Interviewer: The target is the flagellar basal-body rod protein FlgC from Rhodospirillales: MDFASTLGVSASGMDAQSQRLRVIAENLANQDTTGSTPGADPYRRKTITFSEALNDETGASEVGVERIGRDERYFETRFDPSHPAANAQGYVKIANVDSMVEMTDMREAERSYTANLNTMQTTRTMLSRTLDLLK

The starting antibody Fv is: VH: EVQLVESGGGLVQPGGSLRLSCAASGFRFSKFDMNWVRQAPGKGLEWVSWISNDGSSTYYADSVKGRFTISRDNAKNSLSLQMNSLRDEDTAVYYCARALGGGTYGLINVWGQGTTVTVSS VL: DIQMTQSPSSVSASVGDRVTITCRASQGIGFLLAWYQQKPGKAPKFLIYAHLPHQLGVPSRFSGSGSGTDFTLTISSLQPEDFATYYCLQIESSPYTFGGGTKVEIK

The predicted pose of the binder on its target:
């Protein structure tokens, strides 16, 4: 068993899920963010993609962030003619954030983070027992 | 801007009734679950009740179950709390609170300014 | 129900001090915890979700950490506007429950 590669993979997984959670939190925090001038675009949902990256010290494939992007879906609107961002027809563009989707993604990220944490803790325990046996 | 404005608080005798209202603006009200949260004088925050975005499901804290009724009118962007059989321990500031998304949710990100309910003889 | 135990109940501190506030859940909640700030006479304000470094519009001196059952909110260099009461909220399962609060007072 290669303890160093397992610890590295688990740590990369935890870091990846932490960055995913940051993107989700930003989307949720901005779901009500509108433009400030007539017809202006609101906040546009951020996206995150991952790739495999080789750890030169262990030879294991670890996960890393490839890209932070933006969701290109169109903006829905609501009628609010007195709003500073209302167009001539009285409609305001709404951020393309669906809070139910974001919260579902958040729970998935939490589960993945916890799984990596549990693997790391188990690996550290096994390493400690192995080191004790070598005394 | 996203706003929640509570009204209907006041002084009431034990055993009395009071109806709280919350006017919502600046967001698509029918997309969000809503909550009532209260705070007794000098005390911490206590969750009171929750209603789903479409009004089909409700939950209540044990301390108010059977006495309080949460409701919403999505056409009027309003949330209500009917409070019956009021007790001294119901004295508090009552906050209207927006949860994130539909479903079973407690992450509250928008609060009203609160309305005060005083139950005393 | 998940009980949230928040400590200390109050802390006296000076501007520039580091302040640490803790919450303990009666059972594991992963990192599904939020922090709220409430100034006297005002409604609570959402501050931090989970262990995330900071939210938009929240000063960088505020940070959260922890997972499972033990969580902390840290204010690295206390400012005059930070004197308030702070609450944690678990959002793992209903009924969602608040901690008892920590009042941060001027020394």
């Amino acid at each position: 068993m290669d303890f160093a590669s397992t610890l590295g993979v688990s740590a990369s997984g935890m870091d990846a899920q932490s960055q995913r959670l940051r993107v989700i939190a930003e989307n949720l925090a901005n779901q009500d963010t509108t433009g400030s001038t007539p017809g202006a675009d609101p906040y546009r949902r951020k996206t995150i993609t991952f790739s495999e990256a080789l750890n030169d010290e262990t030879g294991a494939s670890e996960v890393g962030v490839e890209r932070i992007g933006r969701d290109e879906r169109y903006f829905e609107t609501r009628f609010d003619p007195s709003h500073p961002a209302a167009n001539a027809q009285g409609y305001v563009k709404i951020a393309n954030v669906d809070s139910m989707v974001e919260m579902t993604d958040m729970r998935e990220a939490e589960r993945s983070y916890t799984a990596n944490l549990n693997t790391m803790q188990t690996t550290r325990t096994m390493l400690s027992r192995t080191l004790d046996l070598l005394k | 801007e996203v706003q929640l404005v509570e009204s209907g608080g006041g002084l009431v005798q034990p055993g009395g009734s009071l109806r709280l209202s919350c006017a919502a603006s600046g967001f698509r009200f029918s997309k969000f679950d809503m909550n009532w949260v209260r705070q007794a004088p000098g005390k911490g925050l206590e969750w009171v009740s929750w209603i789903s975005n479409d009004g089909s499901s409700t939950y209540y804290a044990d301390s108010v179950k059977g006495r309080f009724t949460i409701s919403r009118d999505n056409a009027k962007n309003s949330l209500s709390l009917q409070m019956n059989s009021l007790r001294d321990e119901d004295t508090a500031v009552y906050y209207c609170a927006r949860a994130l998304g539909g479903g079973t949710y407690g992450l509250i990100n928008v609060w009203g300014q609160g309305t005060t309910v005083t139950v005393s003889s | 129900d998940i009980q949230m135990t928040q400590s200390p109940s109050s802390v006296s501190a000076s501007v520039g001090d580091r302040v640490t506030i803790t919450c303990r859940a009666s059972q594991g909640i992963g990192f599904l915890l939020a922090w709220y700030q409430q100034k006297p006479g005002k409604a609570p304000k959402f501050l931090i979700y989970a262990h995330l470094p900071h939210q938009l519009g929240v000063p960088s001196r505020f940070s959260g950490s922890g997972s499972g059952t033990d969580f902390t909110l840290t204010i690295s260099s206390l400012q005059p506007e930070d004197f308030a009461t702070y609450y944690c909220l678990q959002i793992e399962s209903s009924p969602y429950t608040f901690g008892g609060g920590t009042k941060v007072e001027i020394k």

Designer: Every structure and binding effect here is a computer prediction, not a measurement.

Interviewer: Numbering each chain sequentially, with H: and L: marking the antibody's heavy and light chains, what do H:R28T and L:L32S do together?

Designer: The pair is predicted to bind better and becomes the best design so far. In CDR-H1, H:Arg28 forms a salt bridge with target Glu76 and rests against Ile94, whereas threonine only grazes Arg78 and Ile94. H:Lys31 takes over the bridge. In CDR-L1, serine turns leucine's marginal contact with target Arg107 into a hydrogen bond. L:Tyr49 also gains packing and a hydrogen bond with target Glu110, while L:Phe31 loses target Leu21. Neither substitution can be credited alone.

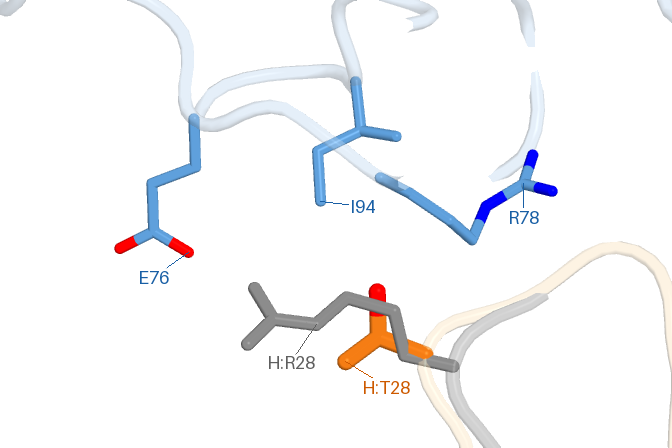
H:R28T is shown with target Glu76, Arg78 and Ile94, with the old side chain gray, the new one orange and the target residues blue. The close-ups each come from a single predicted structure, whose polar contacts are dashed; the text goes by what most predictions agree on, which may be fewer bonds.

Interviewer: With those carried forward, what about H:G101A in CDR-H3?

Designer: Predicted affinity is far lower. The glycine lies lightly against target Ser99, Met100 and Met103, and with alanine the antibody has no reliable placement. There may be no room for even a methyl group, or the loop may need glycine's backbone freedom.

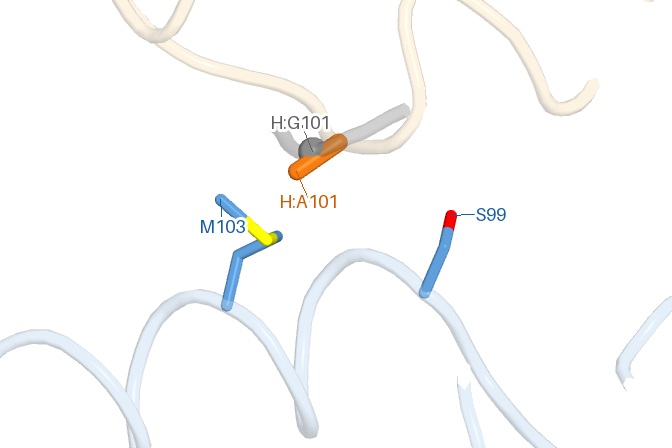
H:G101A is shown beside target Ser99 and Met103.

Interviewer: And H:G101Q combined with L:L56S?

Designer: That is expected to hurt badly, and no convincing complex emerges. L:Leu56, in CDR-L2, only skims target Ala29 and Thr33. Given the alanine result, I suspect the loss of glycine, though this variant cannot separate the two changes.

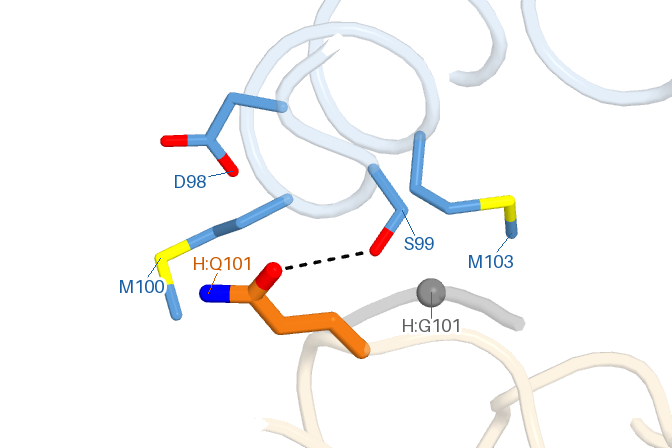
H:G101Q appears with target Asp98, Ser99, Met100 and Met103.

Interviewer: How do H:F32N and L:L52K fare?

Designer: Their predicted effect is strongly negative. H:Phe32 in CDR-H1 leans on target Gln31, and L:Leu52 in CDR-L2 on target Leu21. After the change, the binding arrangement is uncertain. Polar and charged side chains probably replace this packing poorly, but either substitution could be responsible.

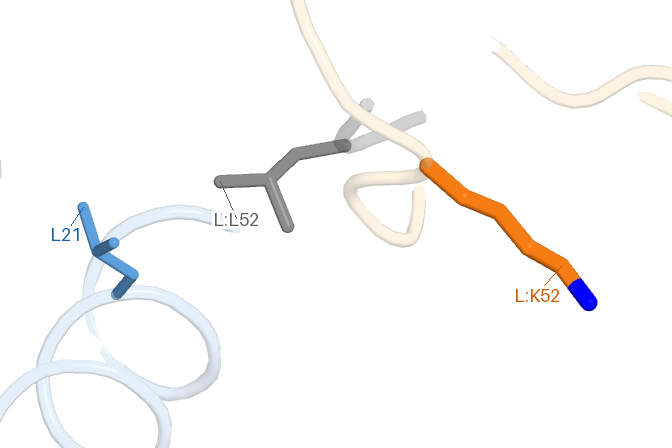
L:L52K is laid onto the earlier design's pose near target Leu21.

Interviewer: What happens with L:S32T?

Designer: It is predicted to be harmless but no improvement, so serine stays. Threonine keeps a hydroxyl yet loses the hydrogen bond to target Arg107, and L:Tyr49 stops packing against target Glu110. Apparently those contacts are not decisive.

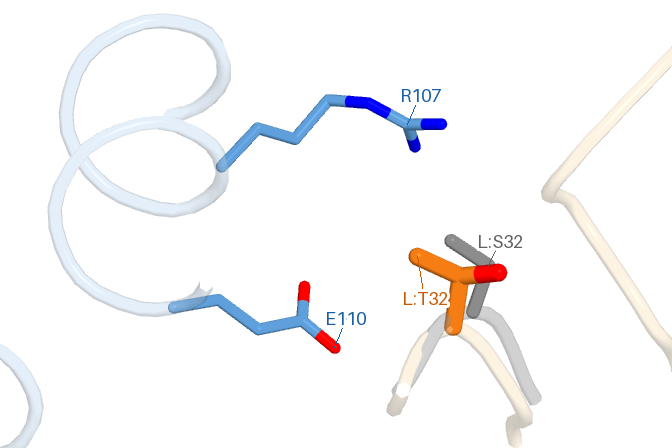
L:S32T is shown with target Arg107 and Glu110.

Interviewer: What about H:F27D in CDR-H1?

Designer: This variant is predicted to bind far worse. The phenylalanine only brushes target Asp32 and Arg78, so lost contacts hardly explain why the antibody no longer docks convincingly. The ring may support the loop from within, and aspartate may also repel target Asp32.

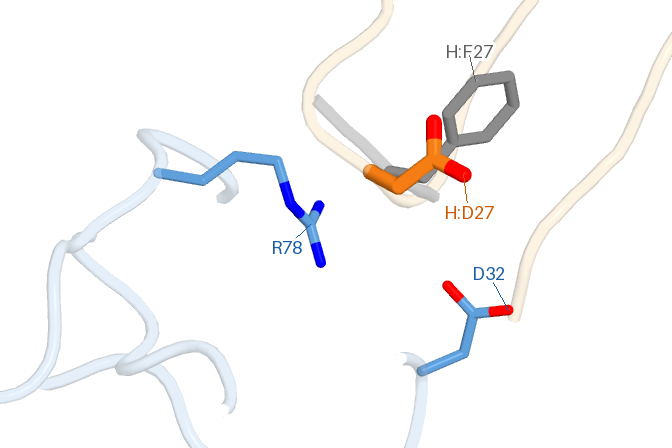
H:F27D is laid onto the earlier pose with target Asp32 and Arg78.

Interviewer: And L:F31H in CDR-L1?

Designer: It is predicted to be very harmful. L:Phe31 lies against Glu110 and Tyr113 on a target helix, and histidine yields no dependable pose. Although aromatic, it is smaller and more polar, so it may cover that surface poorly.

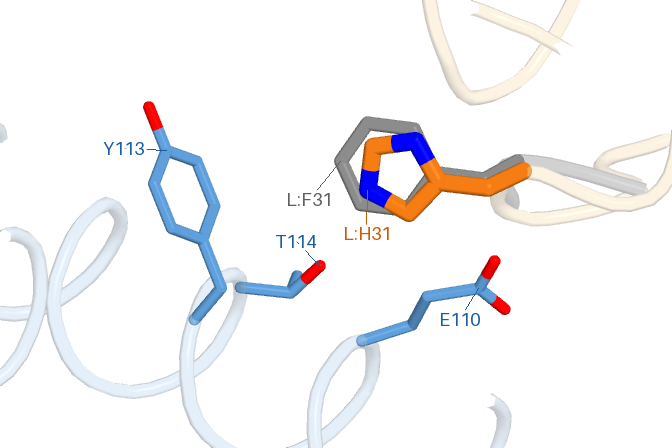
L:F31H is overlaid on the earlier pose beside target Glu110, Tyr113 and Thr114.

Interviewer: What does L:L56W do?

Designer: Predicted affinity is higher, making this the best design so far. Leucine skims target Ala29 and Thr33, and tryptophan skims just Ala29. Elsewhere, L:Leu52 gains packing against target Met106, while L:Phe31 loses target Tyr113 and L:Glu92 loses its salt bridge to target Arg107. These mixed changes do not clearly explain the gain.

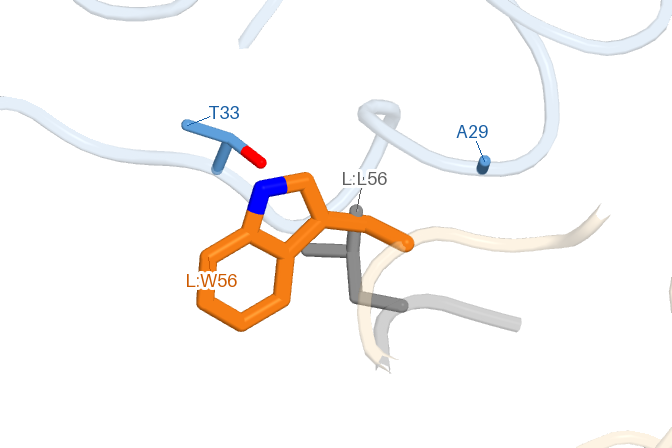
L:L56W is shown with target Ala29 and Thr33.

Interviewer: Keeping that tryptophan, how about L:F31P?

Designer: The predicted effect is sharply negative. Phenylalanine still packs against target Glu110 in the best design so far, but the proline variant cannot be placed with confidence. Proline removes the aromatic surface and may also distort the loop.

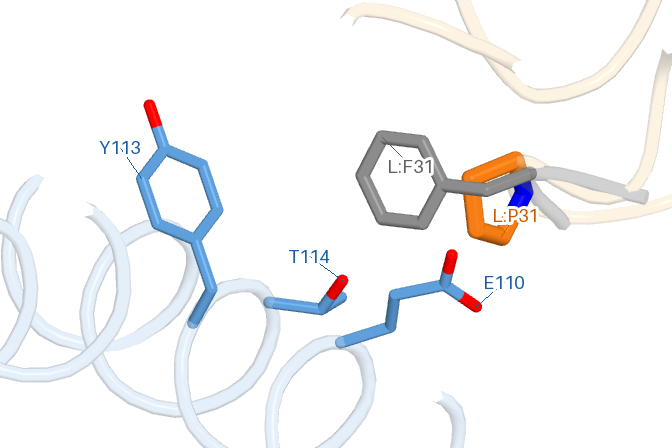
L:F31P is laid onto the earlier pose with target Glu110, Tyr113 and Thr114.

Interviewer: And L:F31R?

Designer: It too is predicted to bind much worse. Arginine could in principle pair with target Glu110, yet no credible complex results. Together with histidine and proline, this suggests the site favors a broad hydrophobic ring despite the nearby charge.

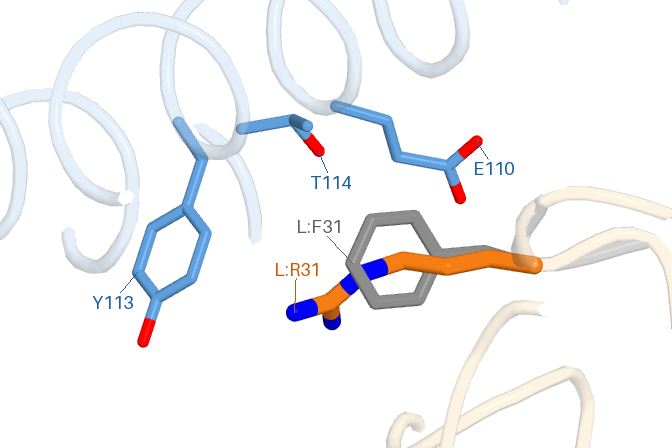
L:F31R is overlaid on the earlier pose near target Glu110, Tyr113 and Thr114.

Interviewer: What comes of H:G101W?

Designer: It is expected to hurt severely. In the best design so far, the glycine backbone hydrogen-bonds to target Ser99, while tryptophan leaves the pose unresolved. Small and large replacements fare alike, consistent with a tight fit or a backbone shape that requires glycine.

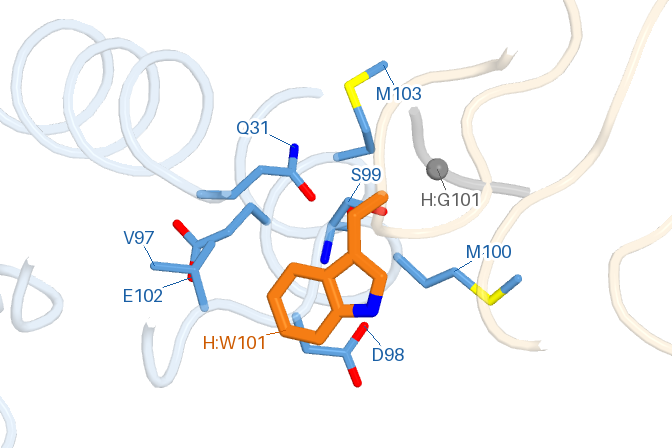
H:G101W is laid onto the earlier pose among target Gln31, Val97, Asp98, Ser99, Met100, Glu102 and Met103.

Interviewer: How does L:S32D compare?

Designer: Its predicted affinity is much lower. Serine hydrogen-bonds to target Arg107, but aspartate gives no trustworthy arrangement. Target Glu110 is also close, so charge repulsion could explain why neutral threonine is tolerated and aspartate is not.

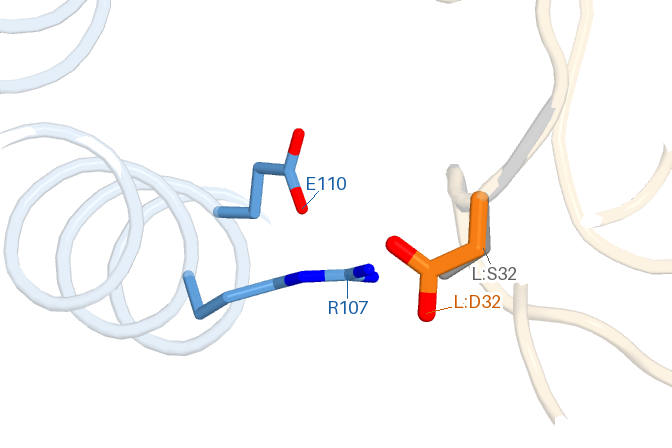
L:S32D is overlaid on the earlier pose with target Arg107 and Glu110.

Interviewer: What about H:Y105I in CDR-H3?

Designer: That is predicted to be harmful. Tyrosine packs against target Arg107, which isoleucine scarcely reaches. H:Asn53 also loses its packing against target Met100, and H:Gly101 its hydrogen bond to target Ser99. A flat ring probably suits the arginine better than a branched chain does.

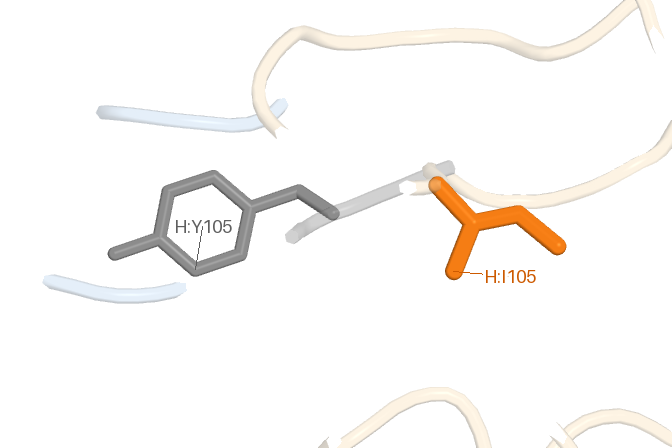
H:Y105I is shown with the old binder laid onto the new pose, with no target residue close enough to draw.

Interviewer: And H:Y105F with H:L107F, in the same loop?

Designer: Predicted affinity is about unchanged, so neither is kept. H:Phe105 makes a backbone hydrogen bond to target Arg107 in place of tyrosine's packing, and H:Phe107 meets target Met103 as leucine does. L:Phe31 regains target Tyr113, while H:Asn53 loses target Met100. The tyrosine hydroxyl looks dispensable, though the substitutions might offset each other.

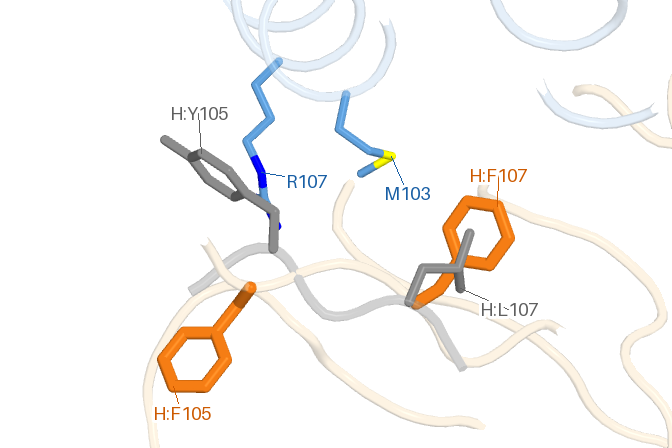
H:Y105F and H:L107F appear with target Met103 and Arg107.

Interviewer: What is the effect of H:G26N with L:Y49N?

Designer: The pair is predicted to be highly harmful, leaving no well-defined complex. H:Gly26 in CDR-H1 hydrogen-bonds through its backbone to target Arg78. The framework residue L:Tyr49 covers target Met106 and Glu110 and hydrogen-bonds to the latter. Asparagine may be too short to replace tyrosine or may strain the glycine turn, and the effects cannot be separated.

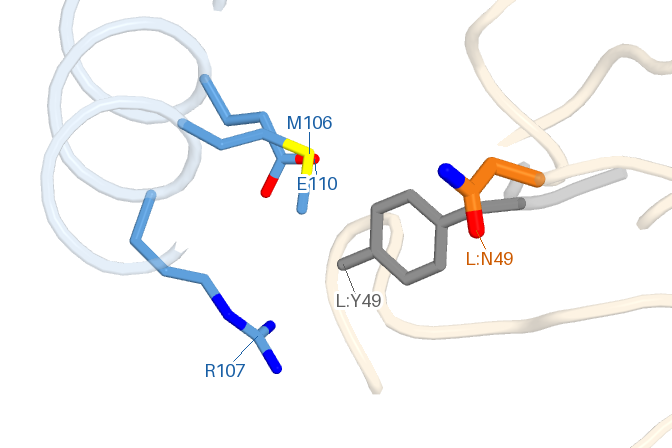
L:Y49N is laid onto the earlier pose beside target Met106, Arg107 and Glu110.

Interviewer: How about H:L100W in CDR-H3?

Designer: It is predicted to bind far worse. Leucine nestles against target Ser99 and Met103. Tryptophan keeps Met103 but trades Ser99 for target Leu28, and the antibody shifts position. The larger ring may fit only by disturbing the rest of the interface.

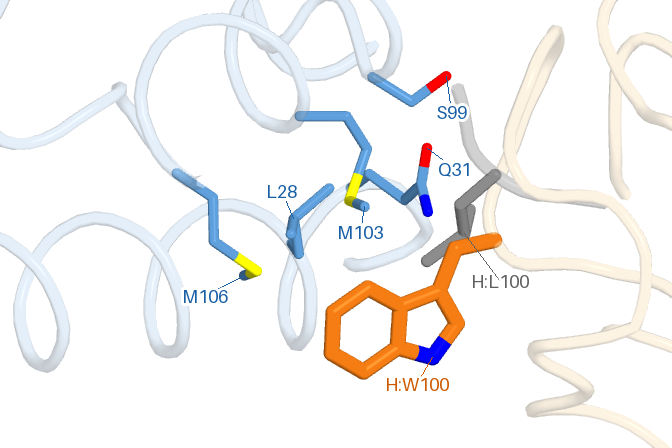
H:L100W is shown among target Leu28, Gln31, Ser99, Met103 and Met106.

Interviewer: And L:H54L in CDR-L2?

Designer: It is predicted to be helpful and is kept. Histidine has no consistent target contact, whereas leucine lightly touches target Ala25 and Ala29, and L:Phe31 packs against target Tyr113 again. A nonpolar side chain plausibly suits those helical alanines, though such faint contact is only a partial explanation.

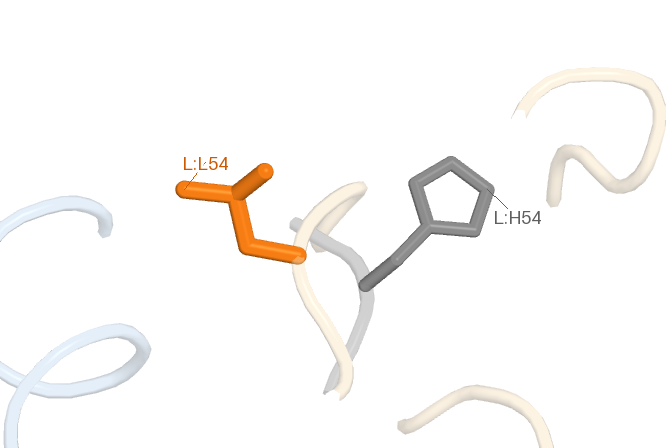
L:H54L is shown with no target residue close enough to draw.

Interviewer: Which design ranks highest overall?

Designer: The one carrying H:R28T, L:L32S, L:H54L and L:L56W. It is predicted to bind far better than the start, with moderate confidence in the modelled interface. Its sequence is: VH: EVQLVESGGGLVQPGGSLRLSCAASGFTFSKFDMNWVRQAPGKGLEWVSWISNDGSSTYYADSVKGRFTISRDNAKNSLSLQMNSLRDEDTAVYYCARALGGGTYGLINVWGQGTTVTVSS VL: DIQMTQSPSSVSASVGDRVTITCRASQGIGFSLAWYQQKPGKAPKFLIYAHLPLQWGVPSRFSGSGSGTDFTLTISSLQPEDFATYYCLQIESSPYTFGGGTKVEIK

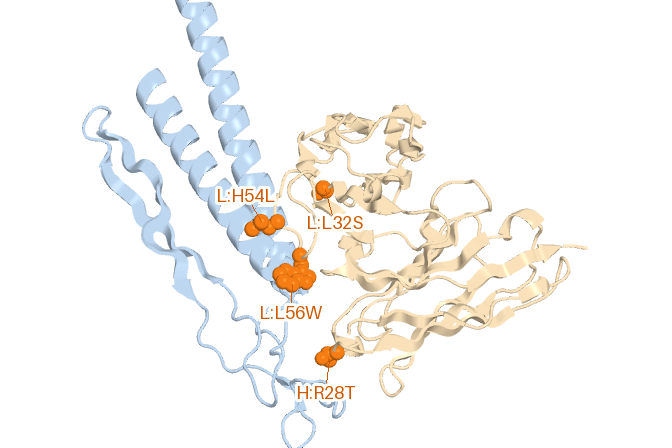
The whole final complex is shown with the target pale blue, the binder pale orange and the side chains that differ from the start as orange spheres.

Interviewer: What does this target want from a binder?

Designer: The predictions favor close packing along the target helix from Ser99 to Tyr113. That means leucine at H:100 against target Leu28, Ser99 and Met103, glycine at H:101, an aromatic ring at H:105 beside target Arg107, and a hydrophobic side chain at H:107. The light chain contributes L:Phe31 and L:Tyr49 around target Glu110, a small neutral hydroxyl side chain at L:32, and hydrophobic residues at L:52, L:54 and L:56 facing target Leu21, Ala25 and Ala29.

On the target's loops and strand, the favored design pairs H:Lys31 with Glu76, H:Arg98 with Asp32, the H:Gly26 backbone with Arg78, and H:Phe32 with Gln31. The predictions argue against adding a side chain at H:101, putting tryptophan at H:100, replacing L:Phe31, or placing aspartate at H:27 or L:32.